Researcher: The target is an ADP-ribose pyrophosphatase from Allocoleopsis, possibly one domain of it. Its sequence is MEPDIRLRISVMGLFIQSDTVLMIHKMTGPEPDCWDLPGGGLQPGEPIIQALKREIREETGLSEIRVGKLLTLVEGFFPNWRGQLLHSLSIIYQCAVESDSVVYPTGDREVGTKGVQWLPVAELTPDLCSTRSWKALQALDLIKT

The starting design is a 68-residue minibinder: EFDDEDEEDAEREAEIIESLFQAVMNNNPSYDDLVEKIKSMNLSEEFRKQLLKLIKILMKEAEEEEEQ

The predicted pose of the binder on its target:
């Protein structure tokens, strides 16, 4: 019997542009088939902001981003991820694109041709979004309204 | 909308979070020690709230490891 509770730490970016949010359609993971924020796990010893920029570039091709305020921390418990409890922590930053950058697939196997889009916030619902992305949208809406 | 000071604040705050990760992973500090450290820092109220939340999450994981 393997020990099965480990904290997985990820860093994610919330980009808002003209009433749209940058989202990635995840095919795998503890919440598959939903829209999630771009980002990913920290590597050992890797600075958080560096990890965020690396993951954003890998997933979306954006290399000219600004990282702003720490928006929120989202804890998750997924009791049956690959036969084990996944205890996750997502560190979510507000981010912005430096210029009129165009997103494009970068060959990341978790992201298909459908997978990186600017989606109208008004069309999103909790059922379409990962838990962390929905909570981040709620946190930002409270700040903006 | 944010400017260069916002980015500098984000980097400084990230370094504080990284320092907290290192302390918890390597030194097994008490919850009270971490809270007192946070209280002694000149932090925005919002970031302090996020750090206190983070400490609770991290200390829960450390407690589980000790019980093993």
């Amino acid at each position: 019997m393997e020990p099965d509770i480990r904290l997985r730490i990820s860093v994610m970016g919330l980009f808002i542009q003209s009433d749209t949010v940058l989202m990635i359609h995840k095919m795998t993971g503890p919440e598959p088939d939903c829209w999630d924020l771009p980002g990913g796990g920290l590597q050992p010893g890797e600075p958080i902001i560096q990890a965020l920029k690396r993951e954003i570039r890998e997933e979306t091709g954006l290399s000219e981003i600004r990282v702003g305020k720490l928006l929120t921390l989202v804890e998750g418990f997924f009791p049956n991820w690959r036969g084990q409890l996944l205890h996750s922590l997502s560190i979510i930053y507000q981010c912005a694109v430096e210029s009129d950058s165009v997103v494009y697939p970068t060959g990341d196997r978790e992201v298909g041709t459908k997978g990186v889009q600017w989606l109208p916030v008004a069309e999103l619902t909790p059922d379409l979004c990962s838990t962390r992305s929905w909570k981040a949208l709620q946190a930002l809406d409270l700040i903006k309204t | 909308e944010f400017d260069d000071e916002d980015e500098e604040d984000a980097e400084r705050e990230a370094e504080i979070i990284e320092s907290l990760f290192q302390a918890v992973m390597n030194n097994n500090p008490s919850y009270d020690d971490l809270v007192e450290k946070i209280k002694s820092m000149n932090l925005s109220e919002e970031f302090r709230k996020q750090l206190l939340k983070l400490i609770k999450i991290l200390m829960k994981e450390a407690e589980e490891e000790e019980e093993q």

Where does it sit?

Modeller: Its first and third helices cover a largely hydrophobic surface that includes target I9, I48, I49, L70 and L73, while its N-terminus lies by target R66. All structures and binding outcomes here are computed, not measured.

Researcher: Round one mutates the binder with Q50F. What is the predicted effect on binding?

Modeller: Decline. Q50, in the third helix, rests on target L70 and hydrogen-bonds to the backbone of L71. Phenylalanine loses that bond, although it reaches target L73 and I91. The ring may be too bulky to sit comfortably.

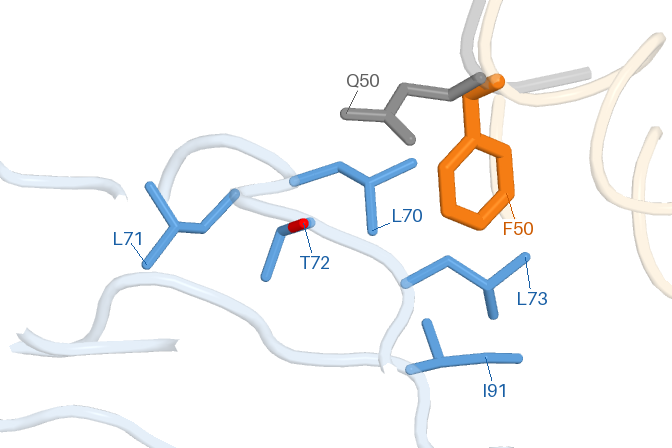
Binder Q50F near target L70, L71, L73 and I91, with the old side chain gray, the new one orange and target residues blue. These views use one predicted model apiece and draw its polar contacts as dashes; the description keeps to bonds found in a majority of the models.

Researcher: Is K53E harmful or helpful?

Modeller: Neither, the prediction suggests. Glutamate still leans on target L73 but loses lysine's hydrogen bond to its backbone. Binder Q50 gains a bond to the backbone of target L70, which may compensate. We keep lysine.

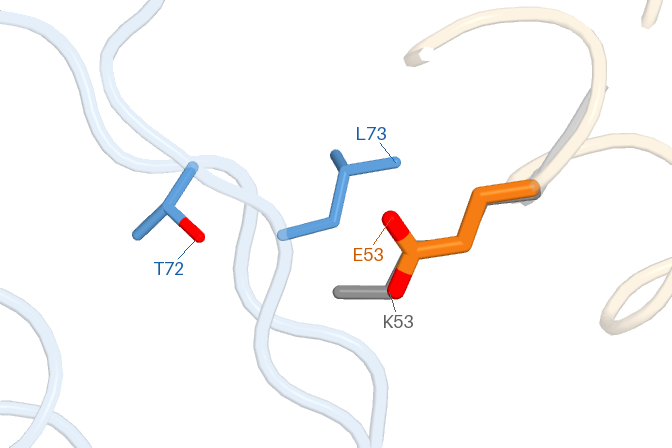
Binder K53E beside target T72 and L73.

Researcher: Does E18Q retain less affinity than the working design?

Modeller: Yes, it is predicted to retain less. E18, in the first helix, touches target P47 and I48 and bonds to the I48 backbone. Glutamine keeps that bond and adds one to target E46, but leaves P47. A charged carboxylate may better suit the exposed backbone NH at the start of this target helix.

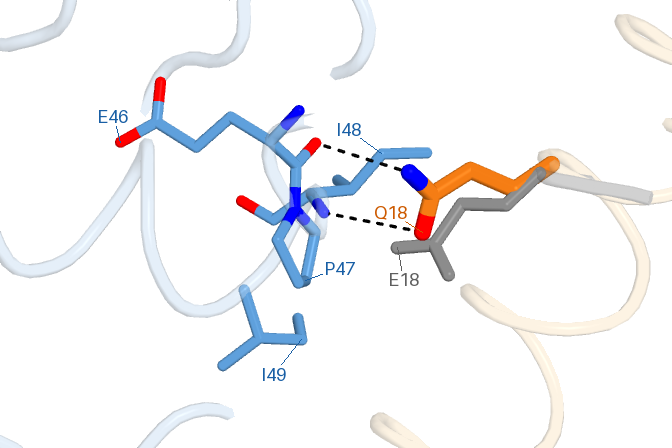
Binder E18Q beside target E46, P47 and I48.

Researcher: Do E7L, A14E and E18R together leave binding unchanged?

Modeller: No, predicted binding drops sharply, and the binder has no reliable placement. The mutations remove E7's salt bridge to target R66, put a charge where A14 meets target I49, and reverse the charge at 18. Any could be responsible.

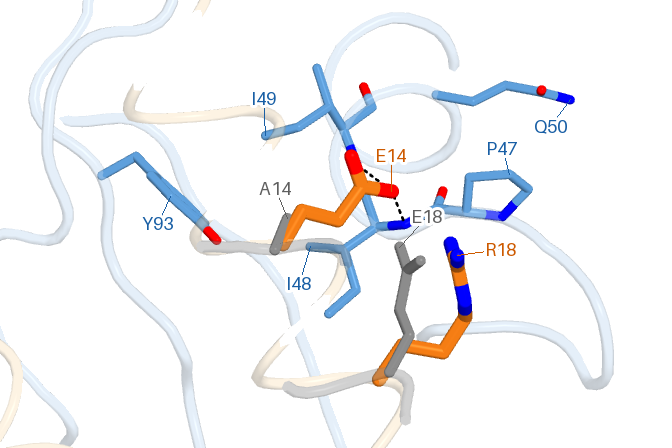
Binder A14E and E18R near target P47, I48 and I49.

Researcher: How would you sum up F47I?

Modeller: A steep predicted decline, with no dependable pose. F47, in the third helix, lies against target L70. Isoleucine is also hydrophobic, so the ring's shape probably matters, perhaps for the binder's own fold too.

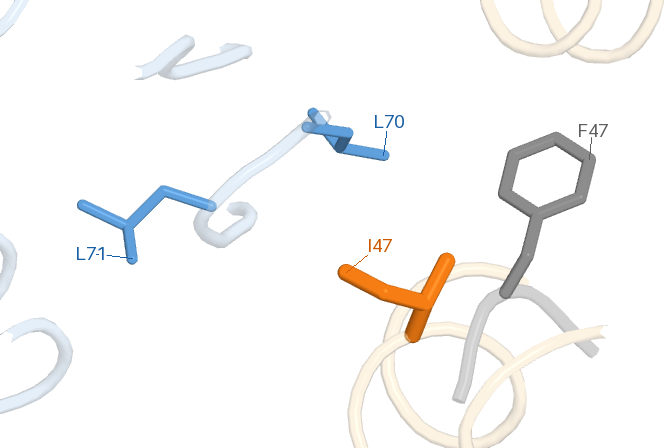
Binder F47I near target L70 and L71.

Researcher: Is the combination of A10R, E18S and Q50L harmful or helpful?

Modeller: Very harmful in the model, which cannot settle on a complex. A10 only grazes target I49, V67 and G68, and arginine may not fit there. Serine may fall short of the I48 backbone, and leucine cannot form Q50's hydrogen bond. Their effects can't be separated.

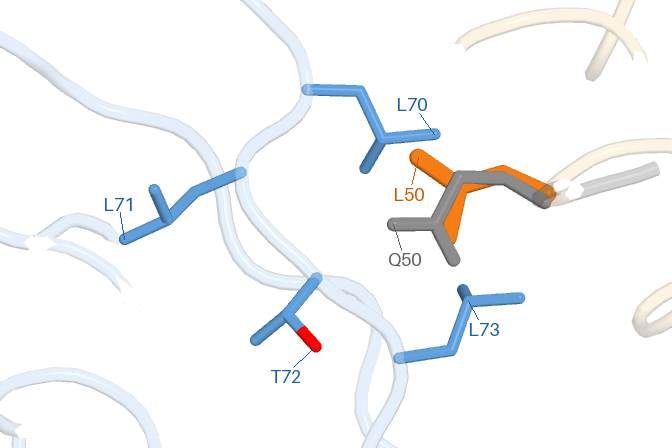
Binder Q50L near target L70, L71, T72 and L73.

Researcher: With E5T, D6T and Q50L, is any affinity lost?

Modeller: No, predicted affinity is about the same, and the working design stands. Position 5 still has no lasting target contact, T6 meets target G68, and L50 lies against target L70 and T72. Q50's hydrogen bond thus looks dispensable here, which points to size or shape as phenylalanine's problem.

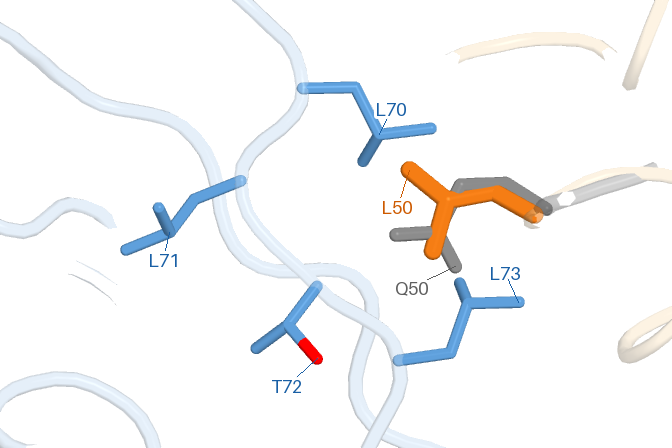
Binder Q50L beside target L70 and T72.

Researcher: Do E7S, E11T and E61L leave binding as it is?

Modeller: No, it is expected to fall a long way, and no convincing pose emerges. The original glutamates contact target R66, I49 and R6, respectively. Losing the R66 salt bridge is a plausible cause, but all three change at once.

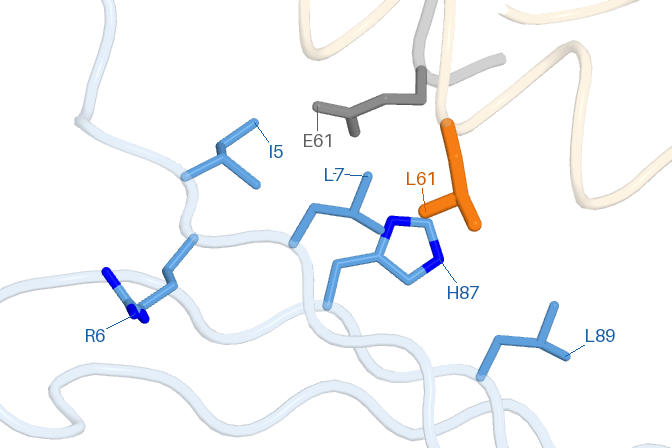
Binder E61L near target I5, R6 and L7.

Researcher: In brief, what consequence does L58Y have?

Modeller: Essentially none is predicted, so leucine stays. L58 merely brushes target L7, whereas tyrosine lies against L7 and I9. Binder I57 also reaches target L89, but binder F21 loses target I91, so the changes may cancel.

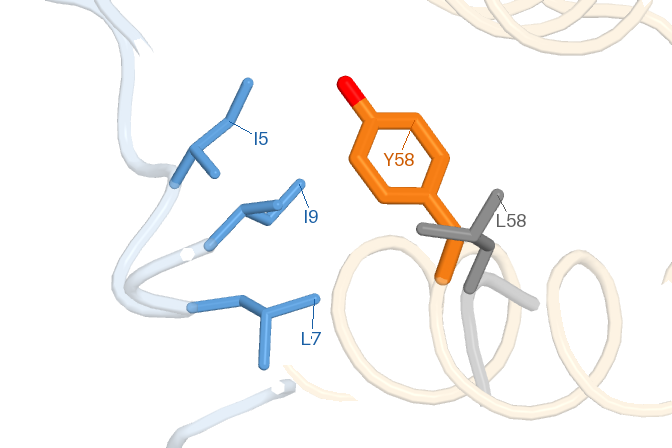
Binder L58Y beside target L7 and I9.

Researcher: Do D3E, I57L and E61D help or harm?

Modeller: They harm predicted binding greatly. Position 3 loses its backbone hydrogen bond with target R66, L57 still meets target E75, and D61 trades target R6 for a hydrogen bond to H87. The lost R66 bond may matter, though nothing isolates it.

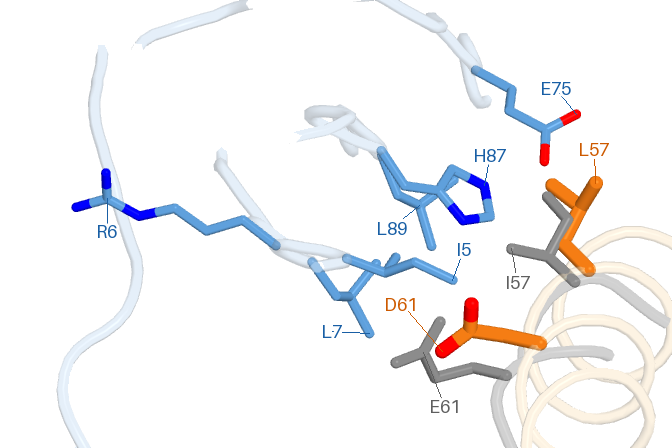
Binder E61D and I57L near target R6, E75 and H87.

Researcher: Does a variant with E13R, K53R and L58K retain less affinity?

Modeller: Yes, far less by prediction, and its position is uncertain. E13 only skims target L70, and arginine at 53 conserves the charge. I suspect L58K, which puts a charge near hydrophobic target L7, but cannot single it out.

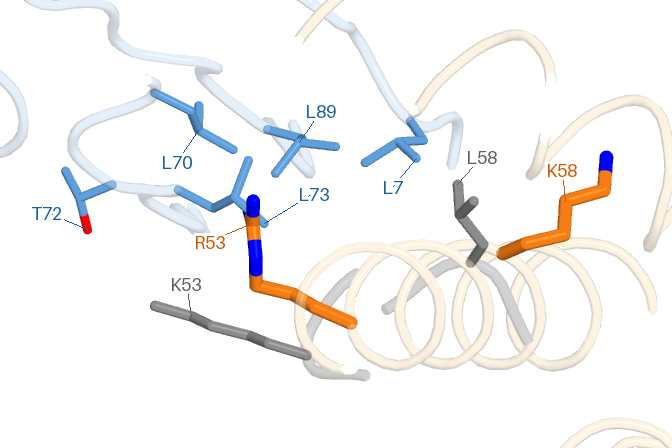
Binder K53R and L58K overlaid on the earlier design's pose, near target L7 and L73.

Researcher: Does E61I leave binding unchanged?

Modeller: No, predicted binding goes up, and this becomes the working design. Position 61 moves from target R6 to L7, a natural hydrophobic partner for isoleucine. Binder I57 gains target L89, while binder E64 touches target I5 and hydrogen-bonds to H87. The end of the third helix seems better seated.

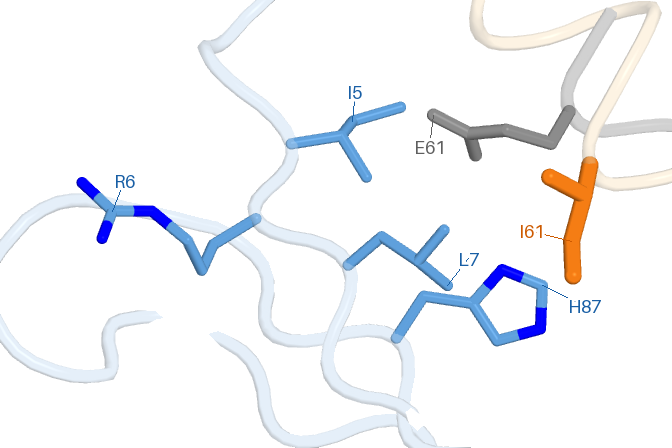
Binder E61I beside target I5, R6, L7 and H87.

Researcher: What is the short verdict on adding D3E, E7A and F47Y?

Modeller: A severe computed decline, without a trustworthy pose. D3 and E7 both engage target R66, and alanine cannot form a salt bridge. Tyrosine adds a polar hydroxyl to the ring beside target L70. The blame could lie at either site.

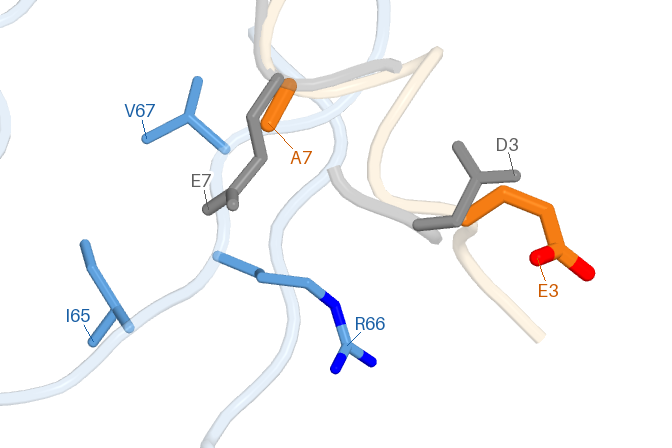
Binder E7A and D3E near target R66 and V67.

Researcher: Is A10Q helpful or harmful?

Modeller: Strongly harmful, according to the model, which finds no secure placement. In the working design A10 sits against target V67. Glutamine probably needs more room than the first helix has there.

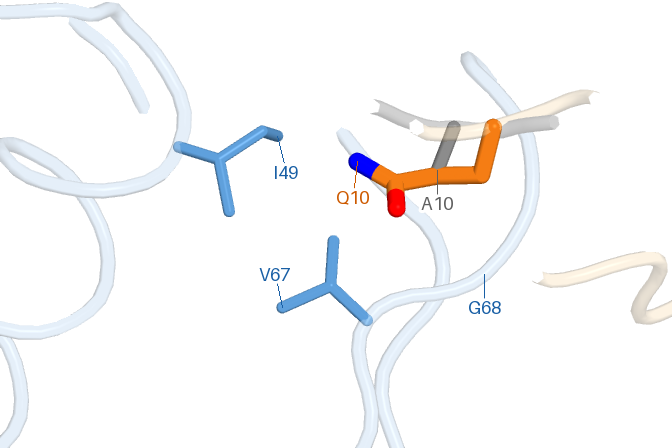
Binder A10Q near target I49, V67 and G68.

Researcher: Do E1S, F2L and K53R leave less affinity than the working design has?

Modeller: No, the variant is predicted to hold more, and all three join E61I in the working design. Position 1 still makes no stable contact. L2 keeps phenylalanine's contacts with target R66, V67, G68, C95 and A96, losing Q94. R53 engages target L73 as lysine does, and binder A10 gains target G68. These small shifts don't clearly explain the gain or credit any one mutation.

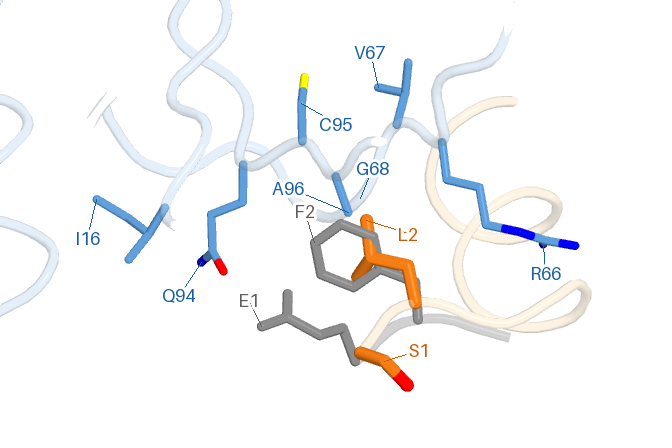
Binder F2L and E1S near target R66, V67, G68, Q94, C95 and A96.

Researcher: On this background, does A10Q leave binding unchanged?

Modeller: No, modelled binding goes down, so alanine stays. Q10 keeps target G68 but loses V67, and binder L2 loses target V67, G68 and C95. Binder I17 gains target L70 and Y93, and binder F21 gains target L42. The larger side chain appears to shift the helix and loosen the N-terminus.

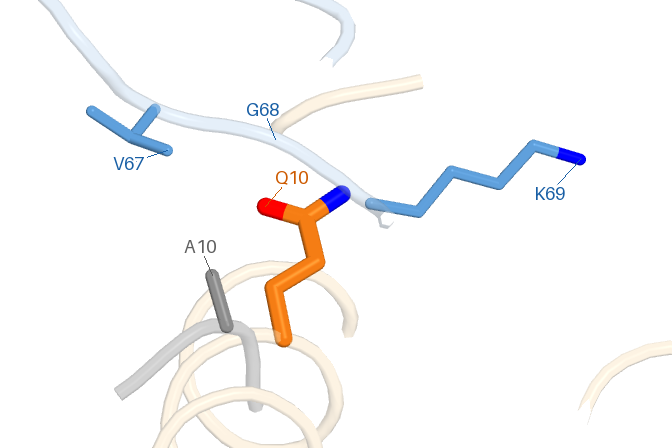
Binder A10Q beside target V67, G68 and K69.

Researcher: Briefly, what follows from D3N, E18I and L54K?

Modeller: A large predicted decline, with no credible pose. D3N removes a negative charge near target R66, isoleucine cannot make E18's hydrogen bond to target I48, and lysine puts a charge where L54 meets target L73. Each could contribute.

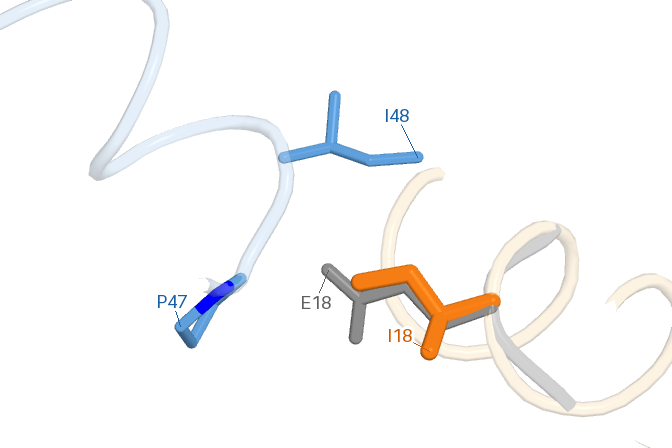
Binder E18I overlaid on the earlier design's pose, near target P47 and I48.

Researcher: Which design comes out best?

Modeller: The one carrying E1S, F2L, K53R and E61I, which has a confidently modelled interface and is predicted to bind better than the start: SLDDEDEEDAEREAEIIESLFQAVMNNNPSYDDLVEKIKSMNLSEEFRKQLLRLIKILMKIAEEEEEQ

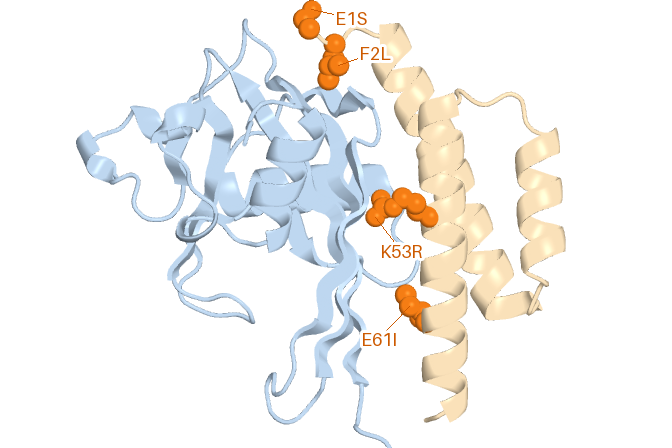
The final complex, with the target pale blue, the binder pale orange and side chains that differ from the start as orange spheres.

Researcher: So what does this target want from a binder?

Modeller: The predictions favor hydrophobic contact along both helices, with polar anchors beside it. Single mutations give the clearest evidence: small alanine at binder position 10 against target V67 and G68, glutamate at 18 by the I48 backbone, phenylalanine at 47 on L70, and isoleucine at 61 on L7.

Combined mutations suggest, less firmly, keeping binder D3 and E7 by target R66, where D4 also forms a salt bridge, and leaving A14, L54 and L58 uncharged. Leucine at 2 and arginine at 53 belong to the best design, though 53 also tolerates glutamate and 58 tolerates tyrosine. The predictions argue against enlarging position 10, putting phenylalanine at 50, or assuming that extra contacts mean tighter binding.